A site made largely of exposed β-strands asks a binder to cover aliphatic and aromatic side chains while accommodating the acids and amides scattered among them. That was the problem posed by the target, a DUF2170 domain-containing protein from Gammaproteobacteria.

Target sequence: MTPQEKLNQLAVGLNGATGFNGLVFSTELMPGDVDVLILTLGDREEFPIYITVDESQILCITHLWTETEVNPAKKMDLLDALLTLNIPIPLSSFSKIGQQYVIFGALSIHSSLDQVIEEVDTLSDNTLTAVEELSAYLLKK

Starting minibinder, 63 residues: GSTFPKDQEFDSEEELEAFIKELFPSIFGVNKGVGKRAEKMAPYIFAVLAAFYRHQYRLALAR

Structure prediction before any mutation:
Amino acid sequence: MTPQEKLNQLAVGLNGATGFNGLVFSTELMPGDVDVLILTLGDREEFPIYITVDESQILCITHLWTETEVNPAKKMDLLDALLTLNIPIPLSSFSKIGQQYVIFGALSIHSSLDQVIEEVDTLSDNTLTAVEELSAYLLKK
Amino acid sequence: GSTFPKDQEFDSEEELEAFIKELFPSIFGVNKGVGKRAEKMAPYIFAVLAAFYRHQYRLALAR
């Protein structure tokens, strides 16, 4: 099975599925040089999950903040907290893509639909926790 | 408002696409130490960023 075939299978299998948290998934394939699957959970449409498949892994990514949203006086403390949290937070890890902070999970390309459902449910829960618990590091007040 | 919006807004599709074109050079910079695996991943990582900003733009238009 090619990466593209796997991504297409996920698009079909996840769309309309109910996650383990009871939220209904919606998917949209955004075509390009590399196709990206956009997954939204009902009641959590503010935090879509972006999914790609390559030869090695299924990568699930949610965007958190840009550098311009981070309080520069607290940036080093934020970075330390993110690295520290990468162990206790299950199935998800924090990272950066350029100026964009993200939370992500990675699965084997051989993962089942149910394993992907568990990953994206967990990623969504971790995203909400991160936004709430780490808000003190942002410029918001 | 009460949501957690991203801080990038675009007035047109042309402005959006110009912004997206500038993202690719910034993802891994000039870091030559990242190796072959990181180079293979760059198109996928770029595609995710581009998809995010295009999706946000479409959501803003629907408002």
């Amino acid at each position: 099975m090619t990466p593209q075939e796997k991504l297409n299978q996920l698009a079909v299998g996840l769309n309309g599925a109910t996650g383990f948290n009871g939220l209904v998934f919606s998917t949209e394939l955004m075509p390009g040089d590399v196709d990206v699957l956009i997954l939204t959970l009902g009641d959590r449409e503010e935090f879509p999950i972006y999914i790609t498949v390559d030869e090695s892994q299924i990568l699930c990514i949610t965007h958190l903040w840009t550098e311009t949203e981070v309080n520069p006086a607290k940036k080093m403390d934020l970075l330390d907290a993110l690295l520290t949290l990468n162990i206790p937070i299950p199935l998800s890890s924090f990272s950066k893509i350029g100026q964009q902070y993200v939370i992500f999970g990675a699965l084997s390309i051989h993962s089942s639909l149910d394993q992907v459902i568990e990953e994206v449910d967990t990623l969504s829960d971790n995203t909400l926790t991160a936004v709430e618990e780490l808000s003190a590091y942002l410029l918001k007040k | 408002g009460s949501t957690f919006p991203k801080d990038q807004e675009f007035d047109s599709e042309e402005e959006l696409e110009a912004f997206i074109k500038e993202l690719f050079p910034s993802i891994f910079g000039v870091n030559k130490g990242v190796g072959k695996r990181a180079e293979k991943m760059a198109p996928y990582i770029f595609a995710v960023l581009a998809a995010f900003y295009r999706h946000q733009y479409r959501l803003a238009l629907a408002r």

All structures and binding effects described here came from computation, not measurement.

The starting binder relied mostly on helix 2, whose contacts ran from Met41, against the target's Asp54, to Arg58, paired with the target's Glu28. Helix 1 and the N-terminal loop made more limited contact. Each variant was a single mutation of the baseline, meaning the best design up to that point.

Ala51Leu rendered the binder less potent in the prediction and was dropped. The alanine, on helix 2, had rested against the target's Val36 and Tyr50, whereas the leucine variant could not be placed reliably. There was probably too little room for a branched side chain.

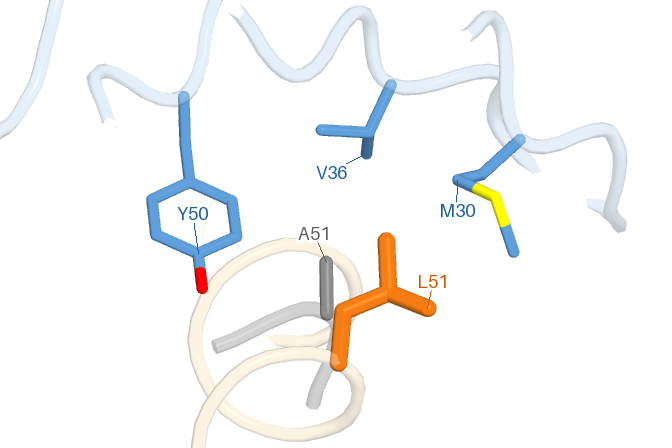
Ala51Leu, with the old side chain in gray, the new one in orange, and target residues Met30, Val36 and Tyr50 in blue. Throughout, dashed lines are the polar contacts of just the one model drawn; the text counts only contacts that most of the models share.

When Met41Phe was introduced, predicted binding stayed about the same, so methionine remained. Both side chains lay against the target's Asp54, and an aspartate presumably offered the ring little extra nonpolar surface to bury.

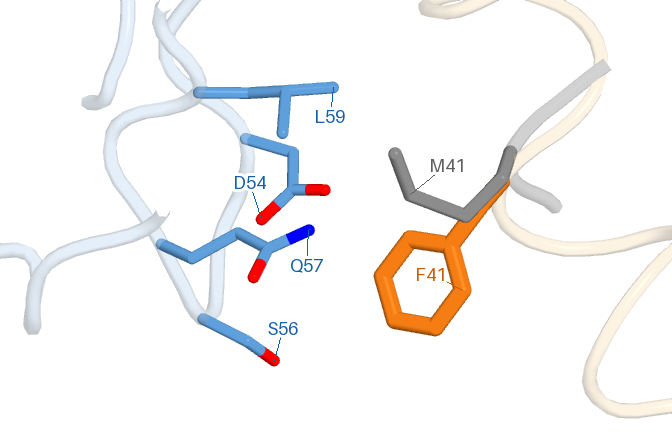
Met41Phe with target residues Asp54, Ser56, Gln57 and Leu59.

In terms of computed binding, Val48Phe was neither a gain nor a loss, and it was not kept. The ring retained valine's contacts with the target's Tyr50 and Ile61 and reached Ile97 and Val102 as well. Further along helix 2, however, Met41 came off the target's Asp54, which may have offset the added packing.

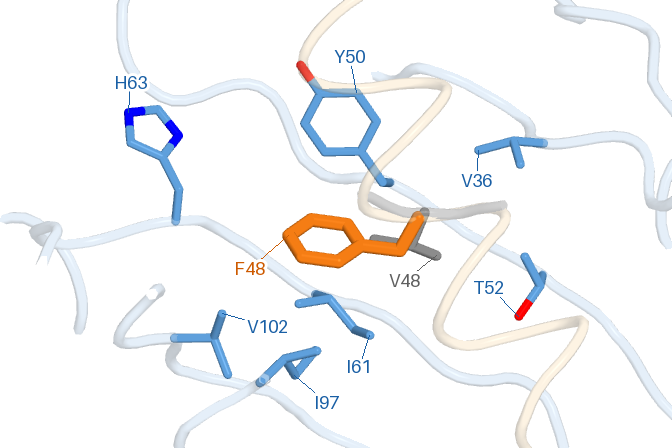
Val48Phe among target residues including Tyr50, Ile61, Ile97 and Val102.

Engineered into the baseline, Tyr53Phe loosened predicted binding and was discarded. This helix 2 tyrosine had only grazed the target's Thr66 and Gln100, yet removing its hydroxyl left no dependable bound arrangement. Such light contacts did not explain the loss.

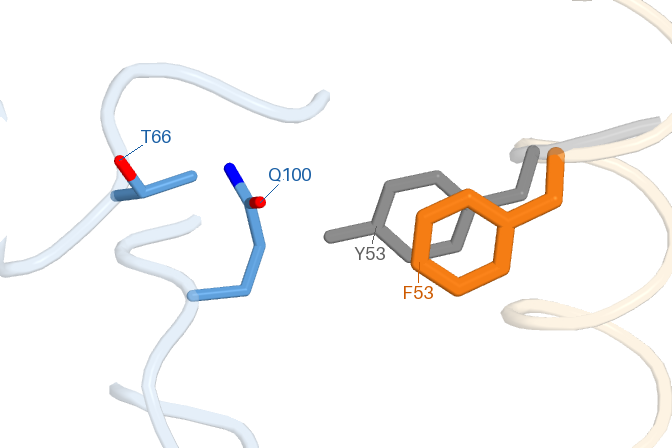
Tyr53Phe with target residues Thr66 and Gln100.

With Ser26Tyr, the binder was predicted to grip the target better, and this became the baseline. The serine, on helix 1, had scarcely reached Gly98 in a target loop, whereas tyrosine settled against it. Glycine leaves its backbone accessible to a flat ring, which plausibly outweighed the loss of packing between the binder's Ile27 and the target's Ile97.

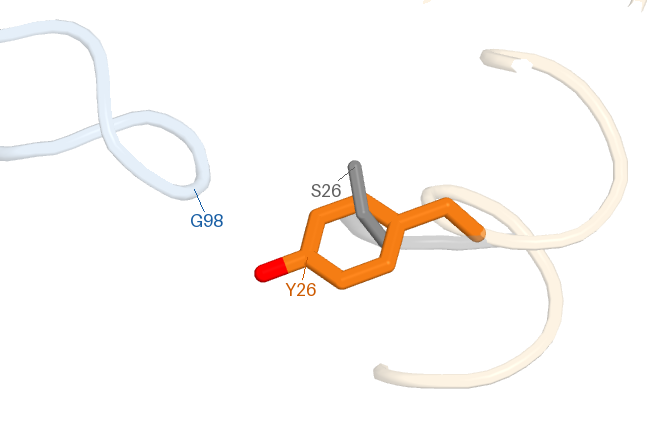
Ser26Tyr beside the target's Gly98.

Ala51Trp left the binder less potent in the model, and alanine stayed. As with leucine, a defined fit against the target's Val36 and Tyr50 gave way to an uncertain placement. Both results suggested that helix 2 lay too close to the strands here to admit a bulky group.

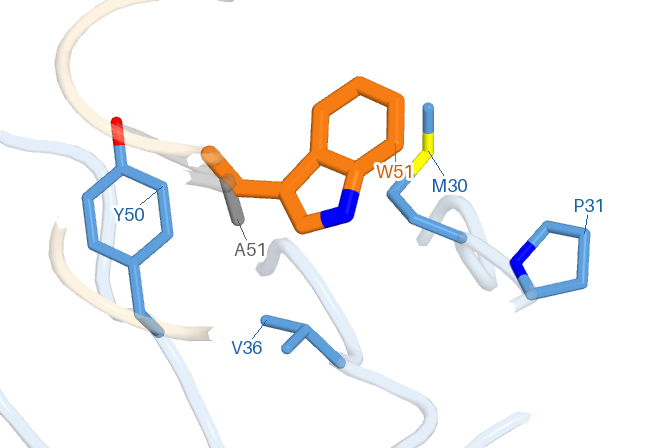
Ala51Trp with target residues Met30, Pro31, Val36 and Tyr50.

When Ile27Trp was introduced, computed binding hardly moved, and the baseline stood. The indole extended from helix 1 onto the target's Ile97 and Gly98, where isoleucine had by then only brushed Ile97. Why the fuller contact earned nothing was unclear.

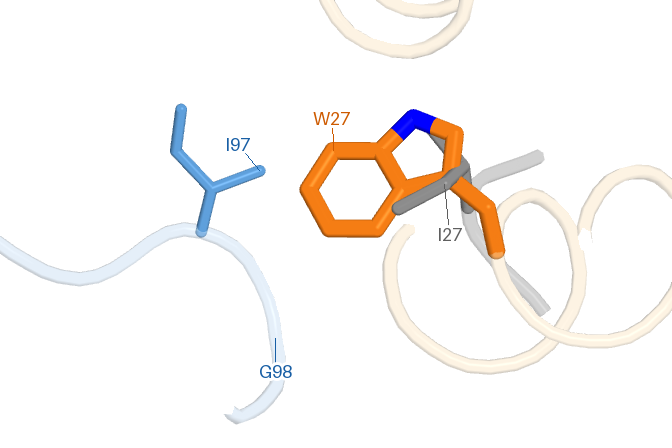
Ile27Trp beside the target's Ile97 and Gly98.

For predicted binding, Arg58His was neither an advance nor a setback, so arginine was retained. Histidine gave up the salt bridge to the target's Glu28 and found no lasting partner. Meanwhile the target's Tyr50 gained a hydrogen bond from the binder's His55 and lost contact with its Val48. The salt bridge was apparently either worth little or compensated.

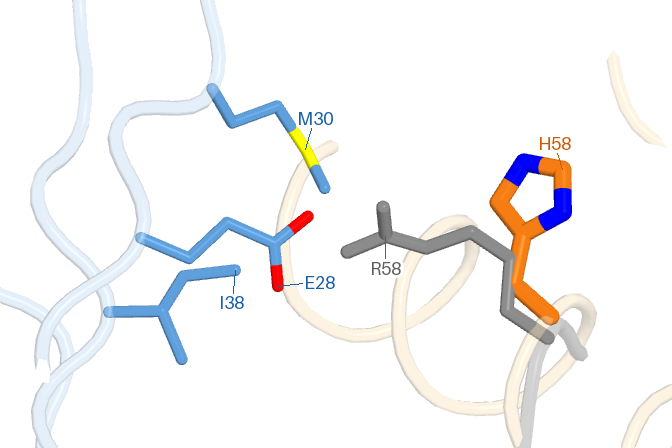
Arg58His with target residues Glu28, Met30 and Ile38.

Built into the baseline, Ser2Phe tightened modelled binding and was carried forward. Serine had made no persistent contact from the N-terminal loop, but phenylalanine formed a backbone hydrogen bond to the target's Gln99. The binder's Phe4 and Lys6 also came to rest on the target's Gln100 and Glu69, respectively, although its Val48 lost contact with the target's Tyr50. The benefit seemed to come from a repositioned loop more than from burial of the new ring.

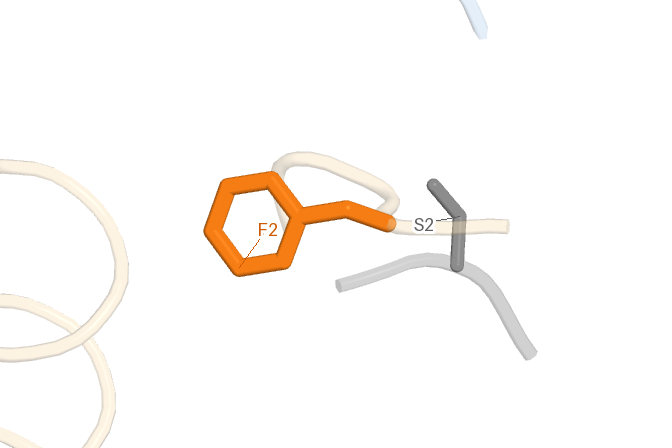
Ser2Phe, with the old binder laid onto the new pose and no target residue close enough to be drawn.

With Phe52Tyr, the predicted grip was about the same, and phenylalanine stayed. Either ring on helix 2 lay against the target's Tyr50 and His63. The hydroxyl added no hydrogen bond, and the binder's Tyr26 lost its packing against the target's Gly98.

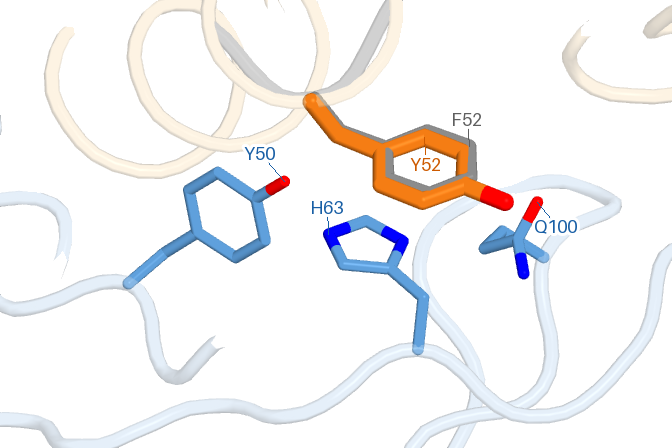
Phe52Tyr with target residues Tyr50, His63 and Gln100.

Met41Arg rendered the binder less potent by prediction and was rejected. Arginine turned simple contact with the target's Asp54 into a salt bridge and also leaned on Gln57. Elsewhere, the binder's Gln8 engaged the target's Thr66 and Glu69, its Tyr44 met the target's Val53, and its Lys6 left Glu69. The cost of desolvating the charges and ordering a flexible arginine may have exceeded what these interactions returned.

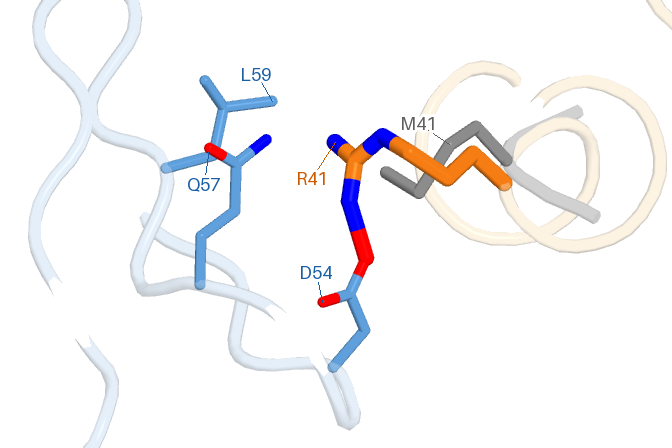
Met41Arg with target residues Asp54, Gln57 and Leu59.

Once Asn31Tyr was introduced, predicted binding improved, giving a new baseline. The asparagine on helix 1 had no stable partner on the target, and tyrosine only skimmed the target's Ile97. That hardly accounted for the gain, though replacing asparagine, a poor helix former, may have steadied the helix.

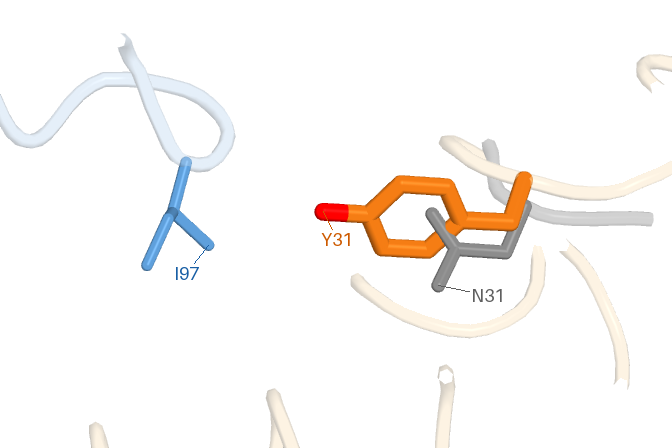
Asn31Tyr near the target's Ile97.

In terms of computed binding, Ile45Leu was an improvement over the baseline and was adopted. Both isomers sat against the target's Ile97, but the binder's Tyr26 now lay against and hydrogen-bonded to the target's Gln99. The binder's His55 lost contact with the target's Pro48 and a hydrogen bond to Tyr50. Leucine, lacking a β-branch, may have suited helix 2 better and subtly reseated the binder.

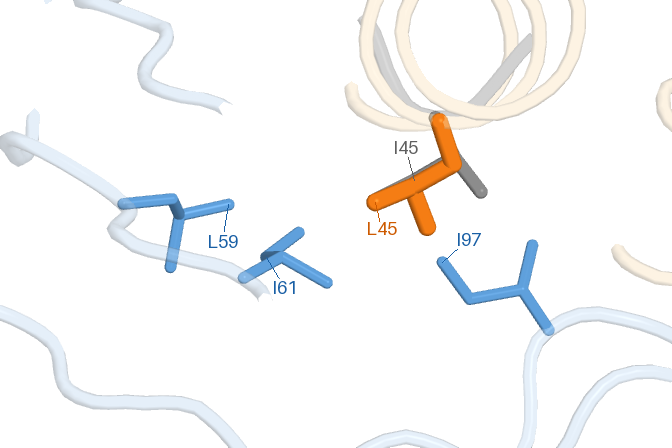
Ile45Leu with target residues Leu59, Ile61 and Ile97.

Engineered into this newer baseline, Phe52Tyr again preserved predicted binding and was again left out. The target partners were still Tyr50 and His63, suggesting that the ring did the work in both backgrounds.

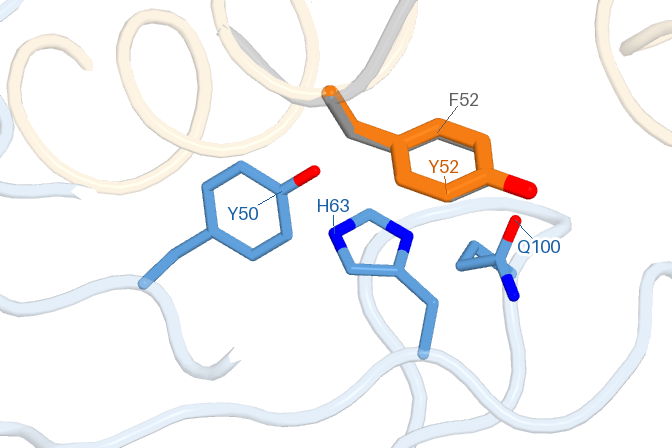
Phe52Tyr beside the target's Tyr50, His63 and Gln100.

With Thr3Tyr, the binder was expected to hold the target about as well, and threonine remained. Both residues made only glancing contact with the target's Thr68 and Gln99, so this loop position apparently gave a ring little to cover.

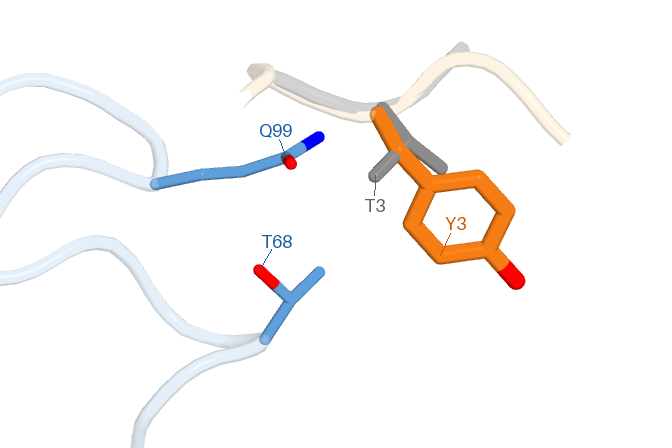
Thr3Tyr with target residues Thr68 and Gln99.

Val48Ile made the binder neither more nor less potent in the model and was set aside. In this baseline valine again touched the target's Tyr50 and Ile61. Isoleucine kept Ile61 and exchanged Tyr50 for Thr52, seemingly an even trade.

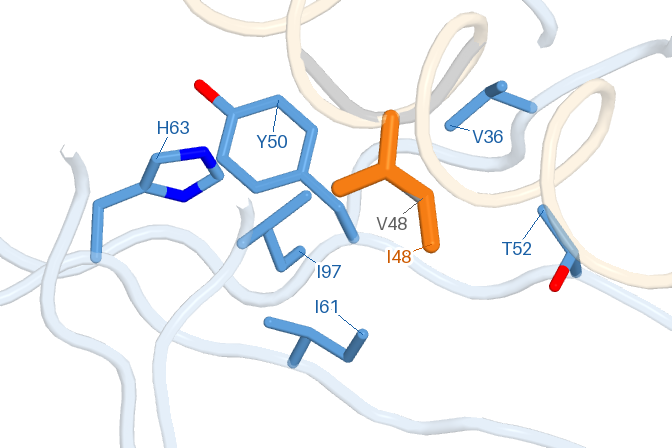
Val48Ile among target residues including Tyr50, Thr52 and Ile61.

When His55Lys was introduced, predicted binding held roughly level, and histidine stayed. Lysine maintained the contact with the target's Ile38 and added a salt bridge to Glu28. Competition from water may have left that ion pair with little net value.

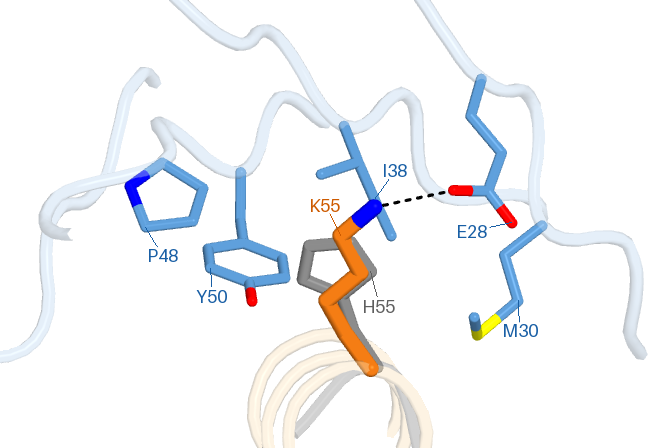
His55Lys with target residues including Glu28, Ile38 and Pro48.

As for computed binding, Val30Thr was neither better nor worse than the baseline and was not retained. Valine on helix 1 had just reached the target's Gly98, and the similarly shaped but polar threonine made no consistent contact. There was probably little to lose.

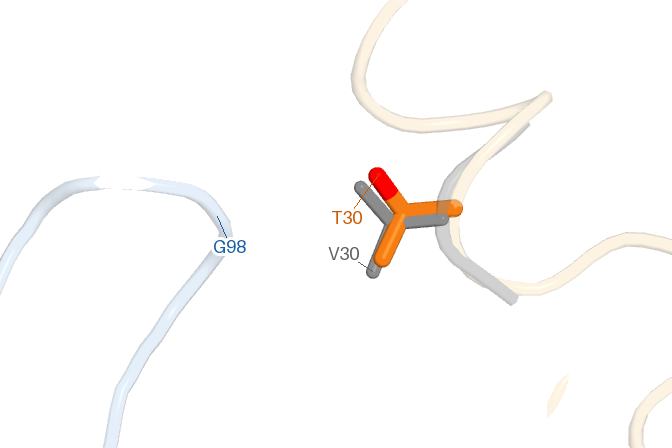
Val30Thr near the target's Gly98.

With His55Leu, the modelled grip was much the same, and the baseline was unchanged. Leucine lay against the target's Ile38, as histidine had, and also reached Pro48. Together with the lysine result, this implied that quite different side chains could cover Ile38 adequately.

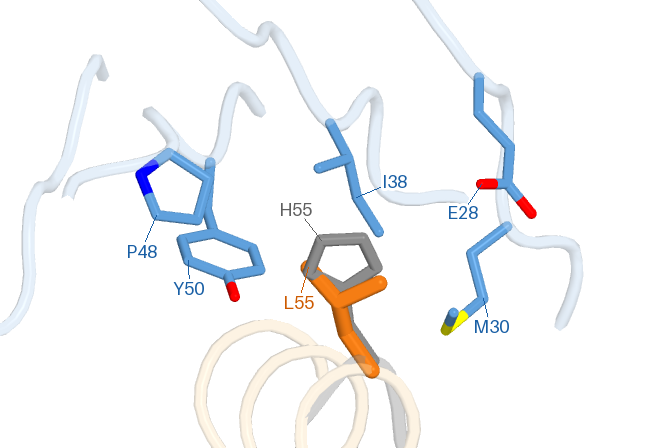
His55Leu with target residues including Ile38, Pro48 and Tyr50.

The best design combined Ser2Phe, Ser26Tyr, Asn31Tyr and Ile45Leu. It was predicted to bind far better than the start, and its interface was modelled with confidence.

Final sequence: GFTFPKDQEFDSEEELEAFIKELFPYIFGVYKGVGKRAEKMAPYLFAVLAAFYRHQYRLALAR

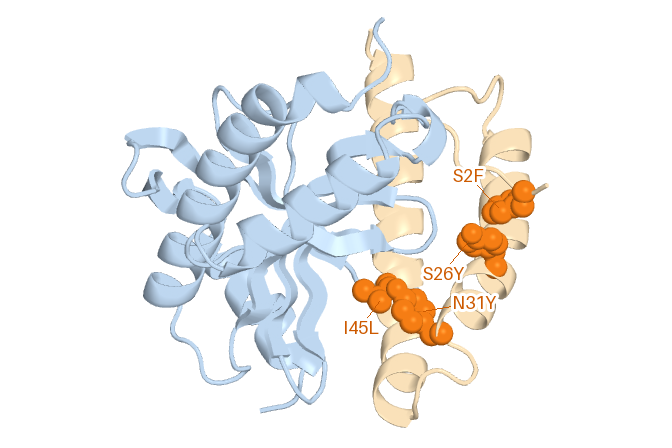
The whole final complex, with the target pale blue, the binder pale orange, and side chains that differ from the start as orange spheres.

Overall, the predictions favored a largely nonpolar helix face laid across the target's strands. The binder's Tyr44 and Ala47 covered the target's Val34, its Leu45 and Leu49 covered Ile97, and its Val48, Ala51 and Phe52 surrounded Tyr50. On that helix, position 51 favored a small residue and 45 preferred leucine to isoleucine, while 48 accepted larger hydrophobic groups and 52 took either ring. Beside it, the predictions favored engaging the target's loop at Gly98 and Gln99, through tyrosine at binder position 26 and backbone hydrogen bonds from Phe2 and Phe4, with another tyrosine nearby at 31.

The changes to avoid were bulk at binder position 51, arginine at 41 and removal of the Tyr53 hydroxyl. Positions 55 and 58 tolerated the replacements tried, and added salt bridges to the target's Glu28 or Asp54 brought no predicted advantage.